An asparagine on one of the target's helices sits at the heart of this site, with the binder's CDR3 loop gathered around it. The target is a DinB family protein from Jeotgalibacillus, possibly a single domain of it, and our binder is a nanobody. Every structure and outcome here is a computer's prediction, and none is a laboratory measurement.

The target sequence: MKVEEVLHQIDVMKDSLLQIMKQISEEEWVYRPHPDKFSVGELIEHIAVLPAADLRIAEETNLQGMNDFYQQHEVHGLNRSMEKLTVTIDKVRTVYLSFTETQLSERKTAYWGVTYSRFEWLLEILVHLTHHRGQLYAMLVFGLGKELKVRLFE

The starting nanobody: QVQLQESGGGLVQAGGSLTLSCAVSGLSVSRSSMGWFRQAPGKEREFVAAILAFEGATYYTDSVKGRFTISRDNAKNTVFLQMNSLKPEDTAVYYCAAVRVPRTPLVREDDYYLYWGQGTQVTVSS

Predicted structure:
Amino acid sequence: MKVEEVLHQIDVMKDSLLQIMKQISEEEWVYRPHPDKFSVGELIEHIAVLPAADLRIAEETNLQGMNDFYQQHEVHGLNRSMEKLTVTIDKVRTVYLSFTETQLSERKTAYWGVTYSRFEWLLEILVHLTHHRGQLYAMLVFGLGKELKVRLFE
Amino acid sequence: QVQLQESGGGLVQAGGSLTLSCAVSGLSVSRSSMGWFRQAPGKEREFVAAILAFEGATYYTDSVKGRFTISRDNAKNTVFLQMNSLKPEDTAVYYCAAVRVPRTPLVREDDYYLYWGQGTQVTVSS
Repeated sequence: MKVEEVLHQIDVMKDSLLQIMKQISEEEWVYRPHPDKFSVGELIEHIAVLPAADLRIAEETNLQGMNDFYQQHEVHGLNRSMEKLTVTIDKVRTVYLSFTETQLSERKTAYWGVTYSRFEWLLEILVHLTHHRGQLYAMLVFGLGKELKVRLFE
Repeated sequence: QVQLQESGGGLVQAGGSLTLSCAVSGLSVSRSSMGWFRQAPGKEREFVAAILAFEGATYYTDSVKGRFTISRDNAKNTVFLQMNSLKPEDTAVYYCAAVRVPRTPLVREDDYYLYWGQGTQVTVSS
């Protein structure tokens, strides 16, 4: 399986997420479907950091290291989140294009005990971004009745 | 600087109710896994309840299921433990705990939590 094909689909997620984010108003940013759920803004800020966080997890960063990572890389606001998403996806691309086939096959264990190959951890990043794109879309379209102009698939 | 501050403890008759609160600063409760632990005199600290970051899945130790409810108010950055049908065996110091990671199956283990409150005493009289 080729890393470049997975990275292409991650780029589809990046482009569609950025297109959605460009349409978010200040009123929509603070919307919560329920008091104990993420706001639109909190979800966007989480998405922005997600590619870098999952990359660190796949390098076997321990609990303390991940706690410190989230503290250090926390982002606030729409424009900073869009910049962060771009930077973090570029980091995943750079790192994964540098791996040999042997390195891609190496098994990596997350701090909570799940073990995947490096290649499967890249697939997990795609799945994770897709999950949150679905959440964001549903909050805006079904929660707020927003008419989004976005190409979700090529 | 993360600070967790418990409140709402006190003396209550068996069968009564209490609500514990944990006011949090320096981290977001919506982005963090939050837990309640308790320690009775002469016993090891034990897990009571947890609420996970993000989706807010909840977990309870068996002895409190159906009597205790963990919840949060993300806008107030506060976590709660509603304790109903209290028993003398619930007498303990109750601790709020936190960690900034959204993914974990380890919510019952105190080693999973990196930030701790000072505790609030709950005493249930017979």

Numbering runs sequentially along each chain, with no antibody scheme. That asparagine is the target's N67. Nearby, the binder's CDR1 faces E45 and E74, while its CDR2 and framework meet the loop around D36. We compare each mutant with the parent sequence, the best design so far.

## Isoleucine at 103

R103→I, in CDR3, is predicted to leave binding about the same. The arginine packs on the target's W112, forms a salt bridge with E124 and hydrogen-bonds to H128. Isoleucine keeps only the backbone hydrogen bond to Y111, so those side-chain contacts appear dispensable. The parent sequence stays.

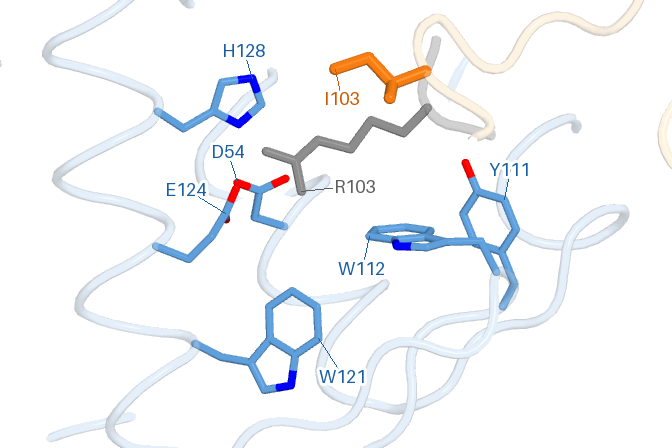
R103→I beside the target's Y111, W112, E124 and H128, with the old side chain gray, the new one orange and target residues blue. Throughout, dashed lines are the polar contacts of just the one model drawn; the description keeps to bonds found in a majority of the models.

## Isoleucine at 114

L114→I, late in CDR3, makes no real difference to predicted binding. Leucine rests on the target's Q64 and N67, and its isomer also reaches L63. Similar size and greasiness plausibly make this an even trade, and we keep leucine.

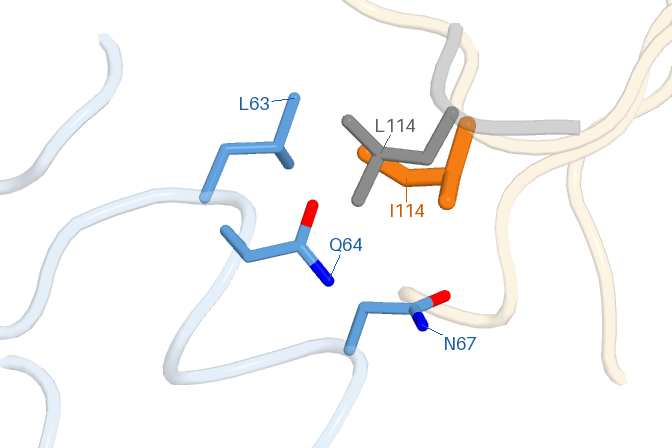
L114→I with the target's L63, Q64 and N67.

## Positions 31 and 114

R31→H + L114→G is predicted to weaken binding greatly. The model cannot place this mutant reliably, so we have no new contacts to read. In CDR1, a mostly uncharged histidine replaces the arginine that pairs with the target's E45 and E74; in CDR3, glycine removes the side chain lying on Q64 and N67. Either could be responsible, and neither is kept.

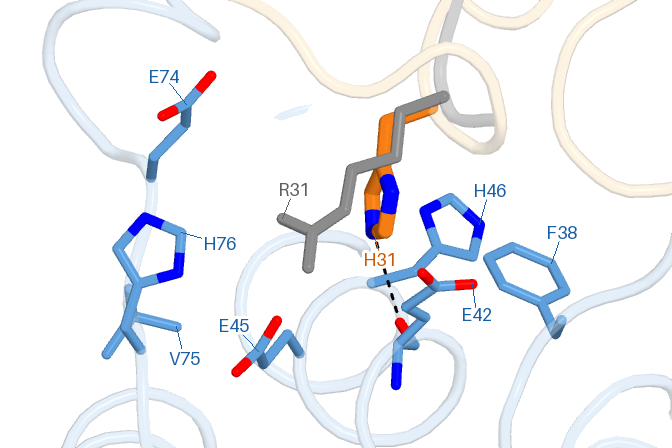
R31→H with the target's E42, E45 and E74.

## Positions 99 and 105

With V99→L + P105→M, both in CDR3, binding is predicted to weaken sharply. Position 99 still touches the target's L63 but leaves N67, and the binder's R100 stops packing on N67 too. Methionine, like proline, lies against the target's W112. Added bulk or the loss of proline's rigidity may distort the loop, though we cannot separate the two. We discard the pair.

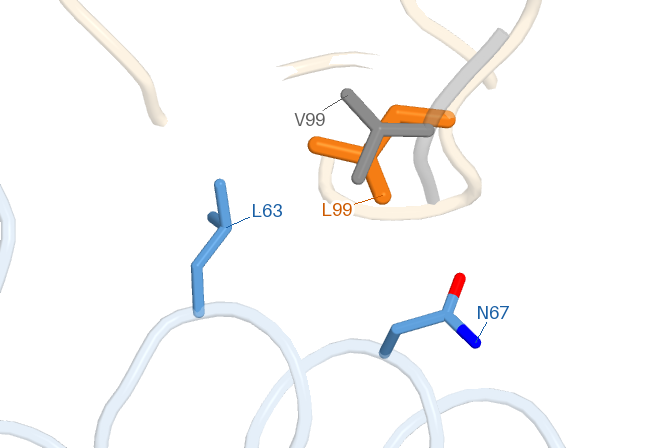
V99→L with the target's L63 and N67.

## Serine at 100

R100→S, in CDR3, leaves predicted binding essentially level. Serine gives up arginine's packing on the target's N67, but preserves the backbone hydrogen bond to it and adds a hydrogen bond to Q71. A long, charged side chain seems unnecessary here. With nothing gained, the parent sequence stands.

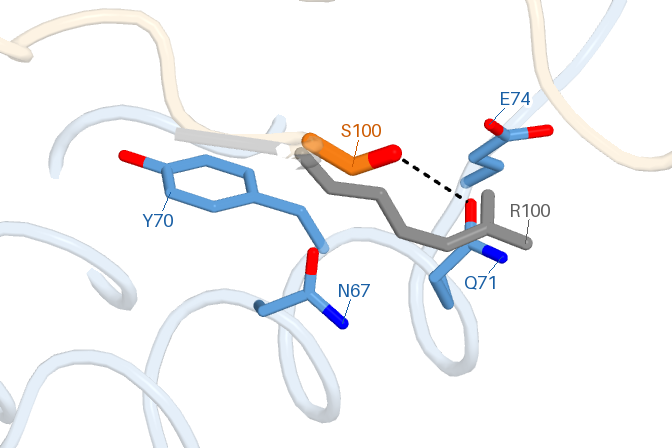
R100→S with the target's N67, Y70, Q71 and E74.

## Positions 31 and 100

R31→H + R100→F is predicted to weaken binding severely. Histidine finds no lasting partner, so the salt bridges to the target's E45 and E74 disappear. Phenylalanine keeps the backbone bond to N67 and spreads over Y70, Q71 and E74, while the binder's framework N74 lets go of the target's D36. Histidine 31 is suspect for a second time, but is never tested alone. Both edits are dropped.

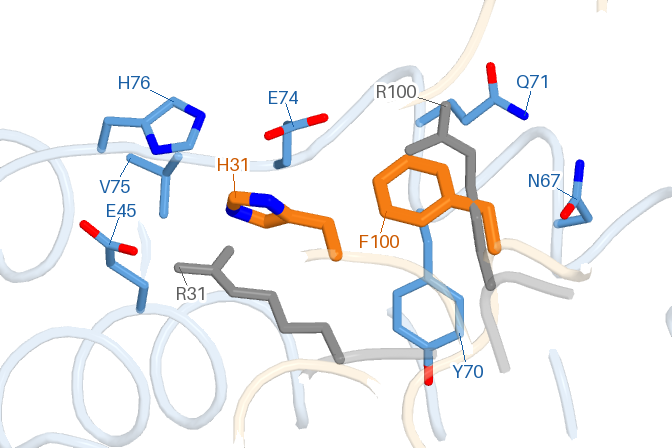
R31→H + R100→F with the target's E45, N67, Y70, Q71 and E74.

## Phenylalanine at 114

L114→F is predicted to strengthen binding. The ring retains the target's Q64 and N67 and extends to L63, although the binder's V99, R103 and P105 each give up a contact. Isoleucine reaches the same residues without benefit, so the gain probably reflects how a broad, flat ring covers this helix. This mutant becomes the parent sequence.

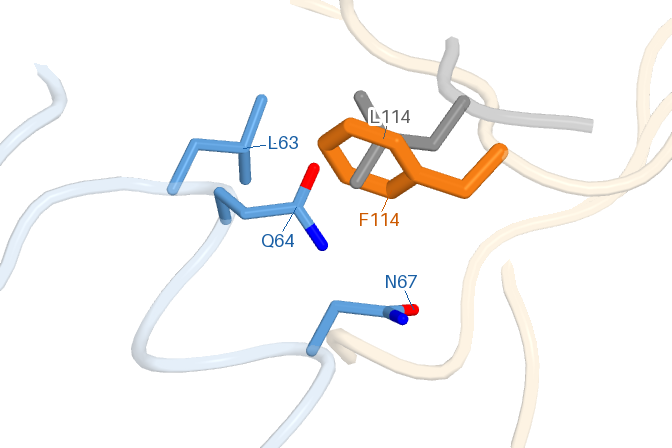
L114→F with the target's L63, Q64 and N67.

## Lysine at 115

Next door in CDR3, Y115→K is predicted to weaken binding a great deal. Tyrosine hydrogen-bonds to the target's N67 and Q71, whereas lysine settles on nothing. A rigid ring presumably presents its hydroxyl to these neutral amides in a way a flexible, charged chain cannot copy. Tyrosine stays.

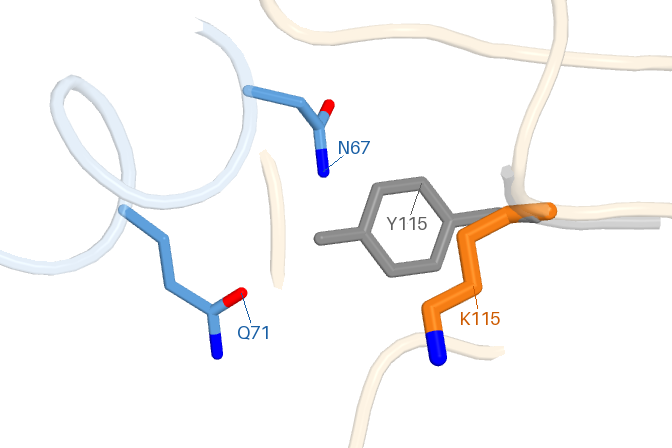
Y115→K with the target's N67 and Q71.

## Lysine at 31

For R31→K, the prediction is stronger binding. Arginine bridges to the target's E45 and E74; lysine holds E45 and packs on E42, and the binder's P105 regains the target's W112. The positive charge survives, and the slimmer side chain may fit better among these glutamates. We carry K31 forward.

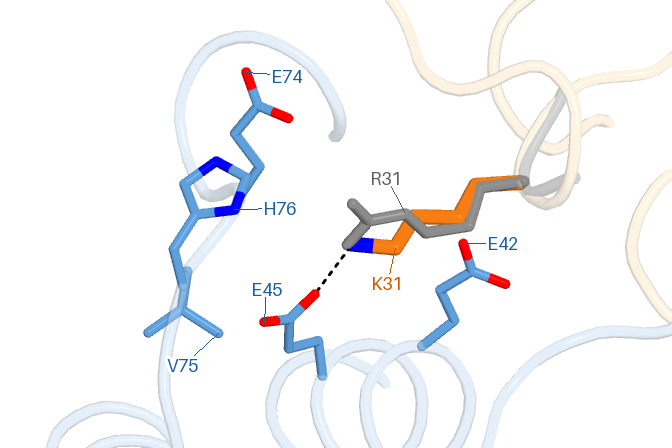
R31→K with the target's E42, E45 and E74.

## Threonine at 28

S28→T, in CDR1, has no appreciable effect on predicted binding. Serine only grazes the target's E42, while threonine, with its extra methyl group, rests against it, and the binder's S30 picks up F38. These additions apparently count for little, so serine remains.

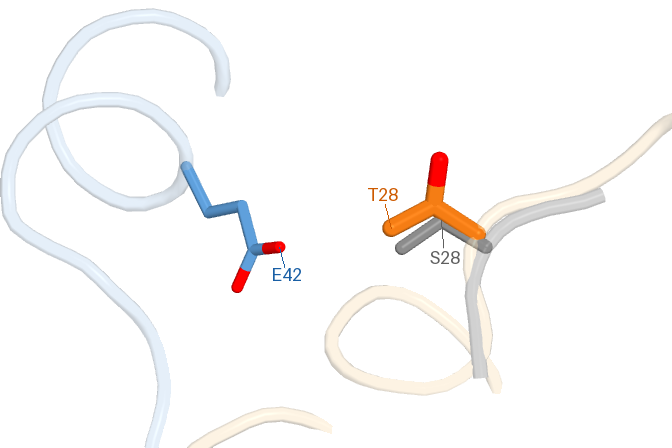
S28→T with the target's E42.

## Serine at 103

Binding is predicted to hold steady with R103→S. In this parent sequence, arginine forms salt bridges with the target's D54 and E124 and packs on W112 and H128. Serine, like isoleucine, retains just the backbone bond to Y111, again suggesting that the side chain matters little. We leave the arginine in place.

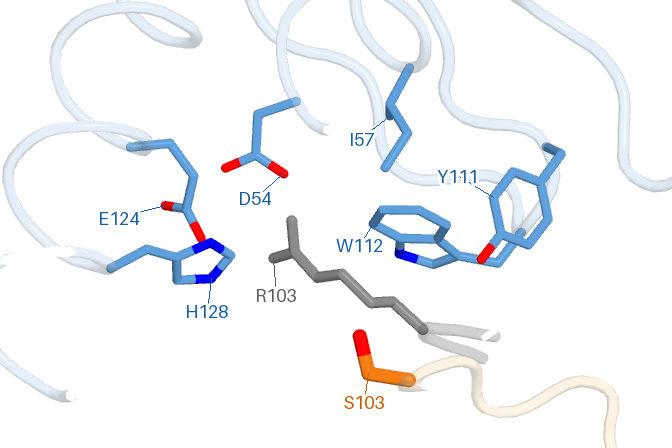
R103→S with the target's D54, Y111, W112, E124 and H128.

## Glycine at 100

R100→G is predicted to weaken binding drastically. No trustworthy pose emerges to compare with arginine's hold on the target's N67 and Q71. Since serine is tolerated, lost length or charge is an unlikely explanation. Glycine may instead loosen the backbone that bonds to N67, or leave nothing to meet Q71. It is not kept.

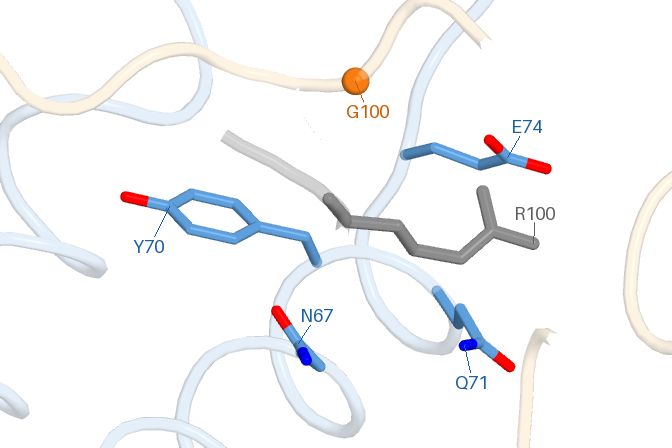
R100→G with the target's N67, Y70, Q71 and E74.

## Asparagine at 114

F114→N is predicted to weaken binding. Asparagine hydrogen-bonds to the target's Q64 and still touches N67, but no longer packs on L63 or Q64. The new polar bond seems a poor exchange for the ring's nonpolar surface, and phenylalanine stays.

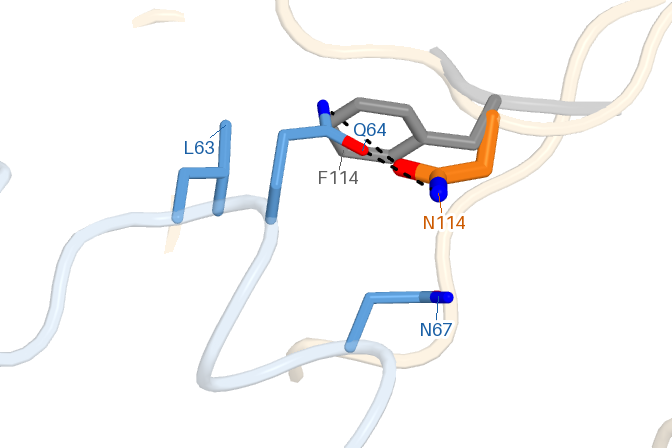
F114→N with the target's L63, Q64 and N67.

## Positions 54 and 100

Together, F54→W + R100→N are predicted to strengthen binding. In CDR2, phenylalanine lies on the target's F38 and H46, and the larger tryptophan adds E42 and L43. Asparagine, like serine earlier, keeps the backbone bond to N67 and hydrogen-bonds to Q71. The binder's G26 and Y115 also gain contacts with Q71, while R103 loses its salt bridges. Wider packing and better polar pairing are both plausible causes, and we cannot divide the credit. Both edits enter the parent sequence.

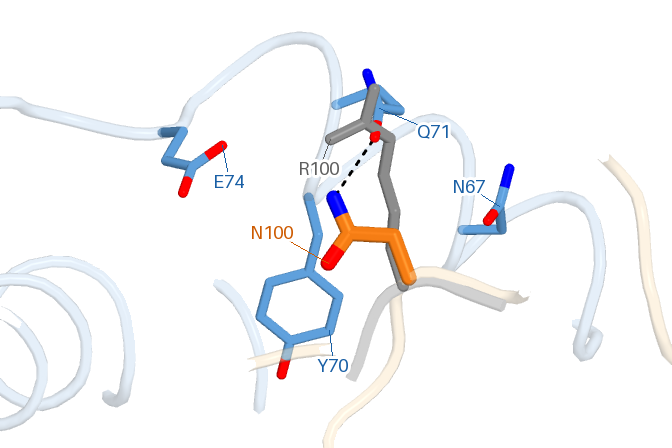
R100→N with the target's N67, Y70, Q71 and E74.

## Positions 28 and 101

S28→T + V101→I is predicted to weaken binding markedly. Threonine packs on the target's E42 and hydrogen-bonds to E74, both of which serine merely brushes. In CDR3, isoleucine keeps L63, M66 and N67 but trades Y70 for Y111, which the binder's P105 loses. S28→T alone is neutral in an earlier parent sequence, so suspicion falls on isoleucine crowding a snug spot. We keep neither.

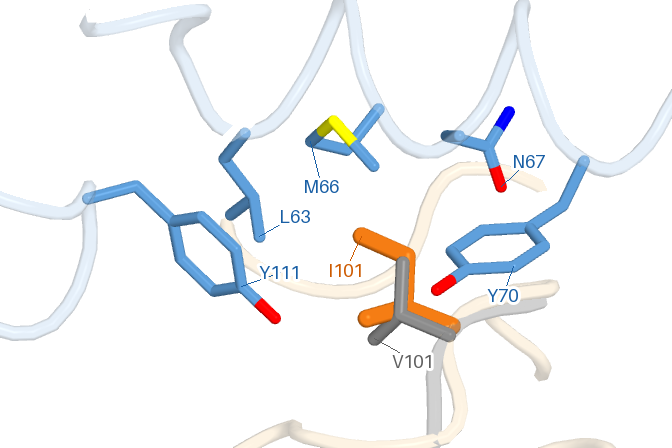
V101→I with the target's L63, M66, N67, Y70 and Y111.

## Positions 55 and 114

E55→P + F114→D is predicted to weaken binding substantially. Its placement is too uncertain to read contacts from. Proline could disturb the CDR2 backbone where it hydrogen-bonds to the target's K37, and aspartate puts a charge where the ring covers L63, Q64 and N67. Either might do the damage, and the parent sequence is unchanged.

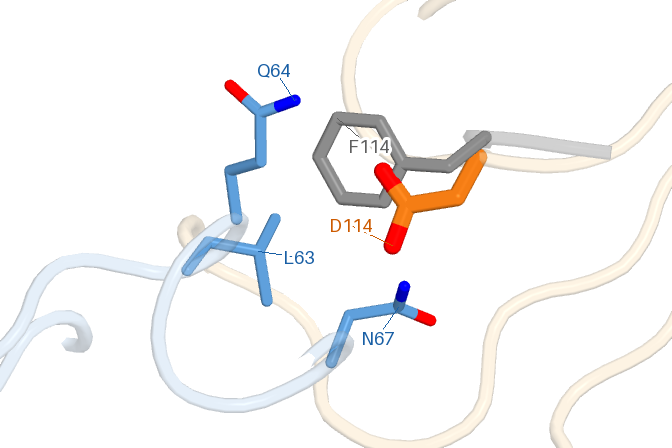
F114→D with the target's L63, Q64 and N67, the mutant overlaid on the parent sequence's pose.

## What this target wants

The best design carries R31→K + F54→W + R100→N + L114→F. It is predicted to bind far more strongly than the starting nanobody, with a confidently modelled interface.

Its sequence: QVQLQESGGGLVQAGGSLTLSCAVSGLSVSKSSMGWFRQAPGKEREFVAAILAWEGATYYTDSVKGRFTISRDNAKNTVFLQMNSLKPEDTAVYYCAAVNVPRTPLVREDDYYFYWGQGTQVTVSS

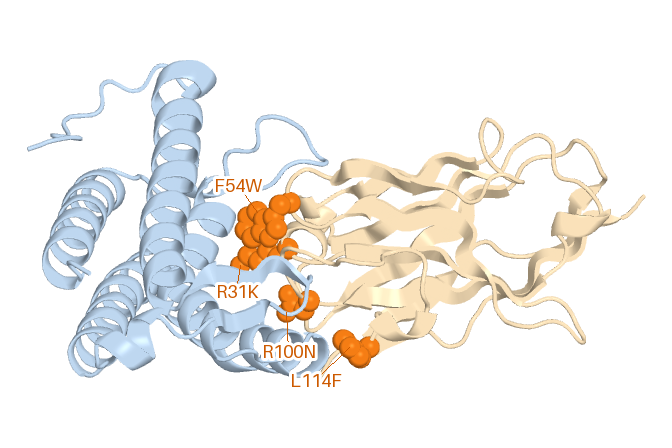
The whole final complex, with the target pale blue, the binder pale orange and side chains that differ from the start as orange spheres.

The predictions favor a CDR3 fitted closely around the target's N67. That means an aromatic ring at binder position 114 over L63 and Q64, tyrosine at 115 for N67 and Q71, and a side chain at 100 that lets the backbone bond to N67, with arginine, serine and asparagine all accommodated. Beyond CDR3, they favor lysine at 31 among the target's glutamates and, with asparagine at 100, tryptophan at 54 against F38 and H46. The binder's E55, R72 and N74 hold the target's D36 and K37 through backbone hydrogen bonds, while positions 28 and 103 look permissive.

The predictions argue against glycine at 100, lysine at 115 and a small polar residue at 114. Histidine at 31, larger residues at 99 and 101, methionine at 105, phenylalanine at 100, proline at 55 and glycine or aspartate at 114 also deserve caution, though each appears only alongside another edit.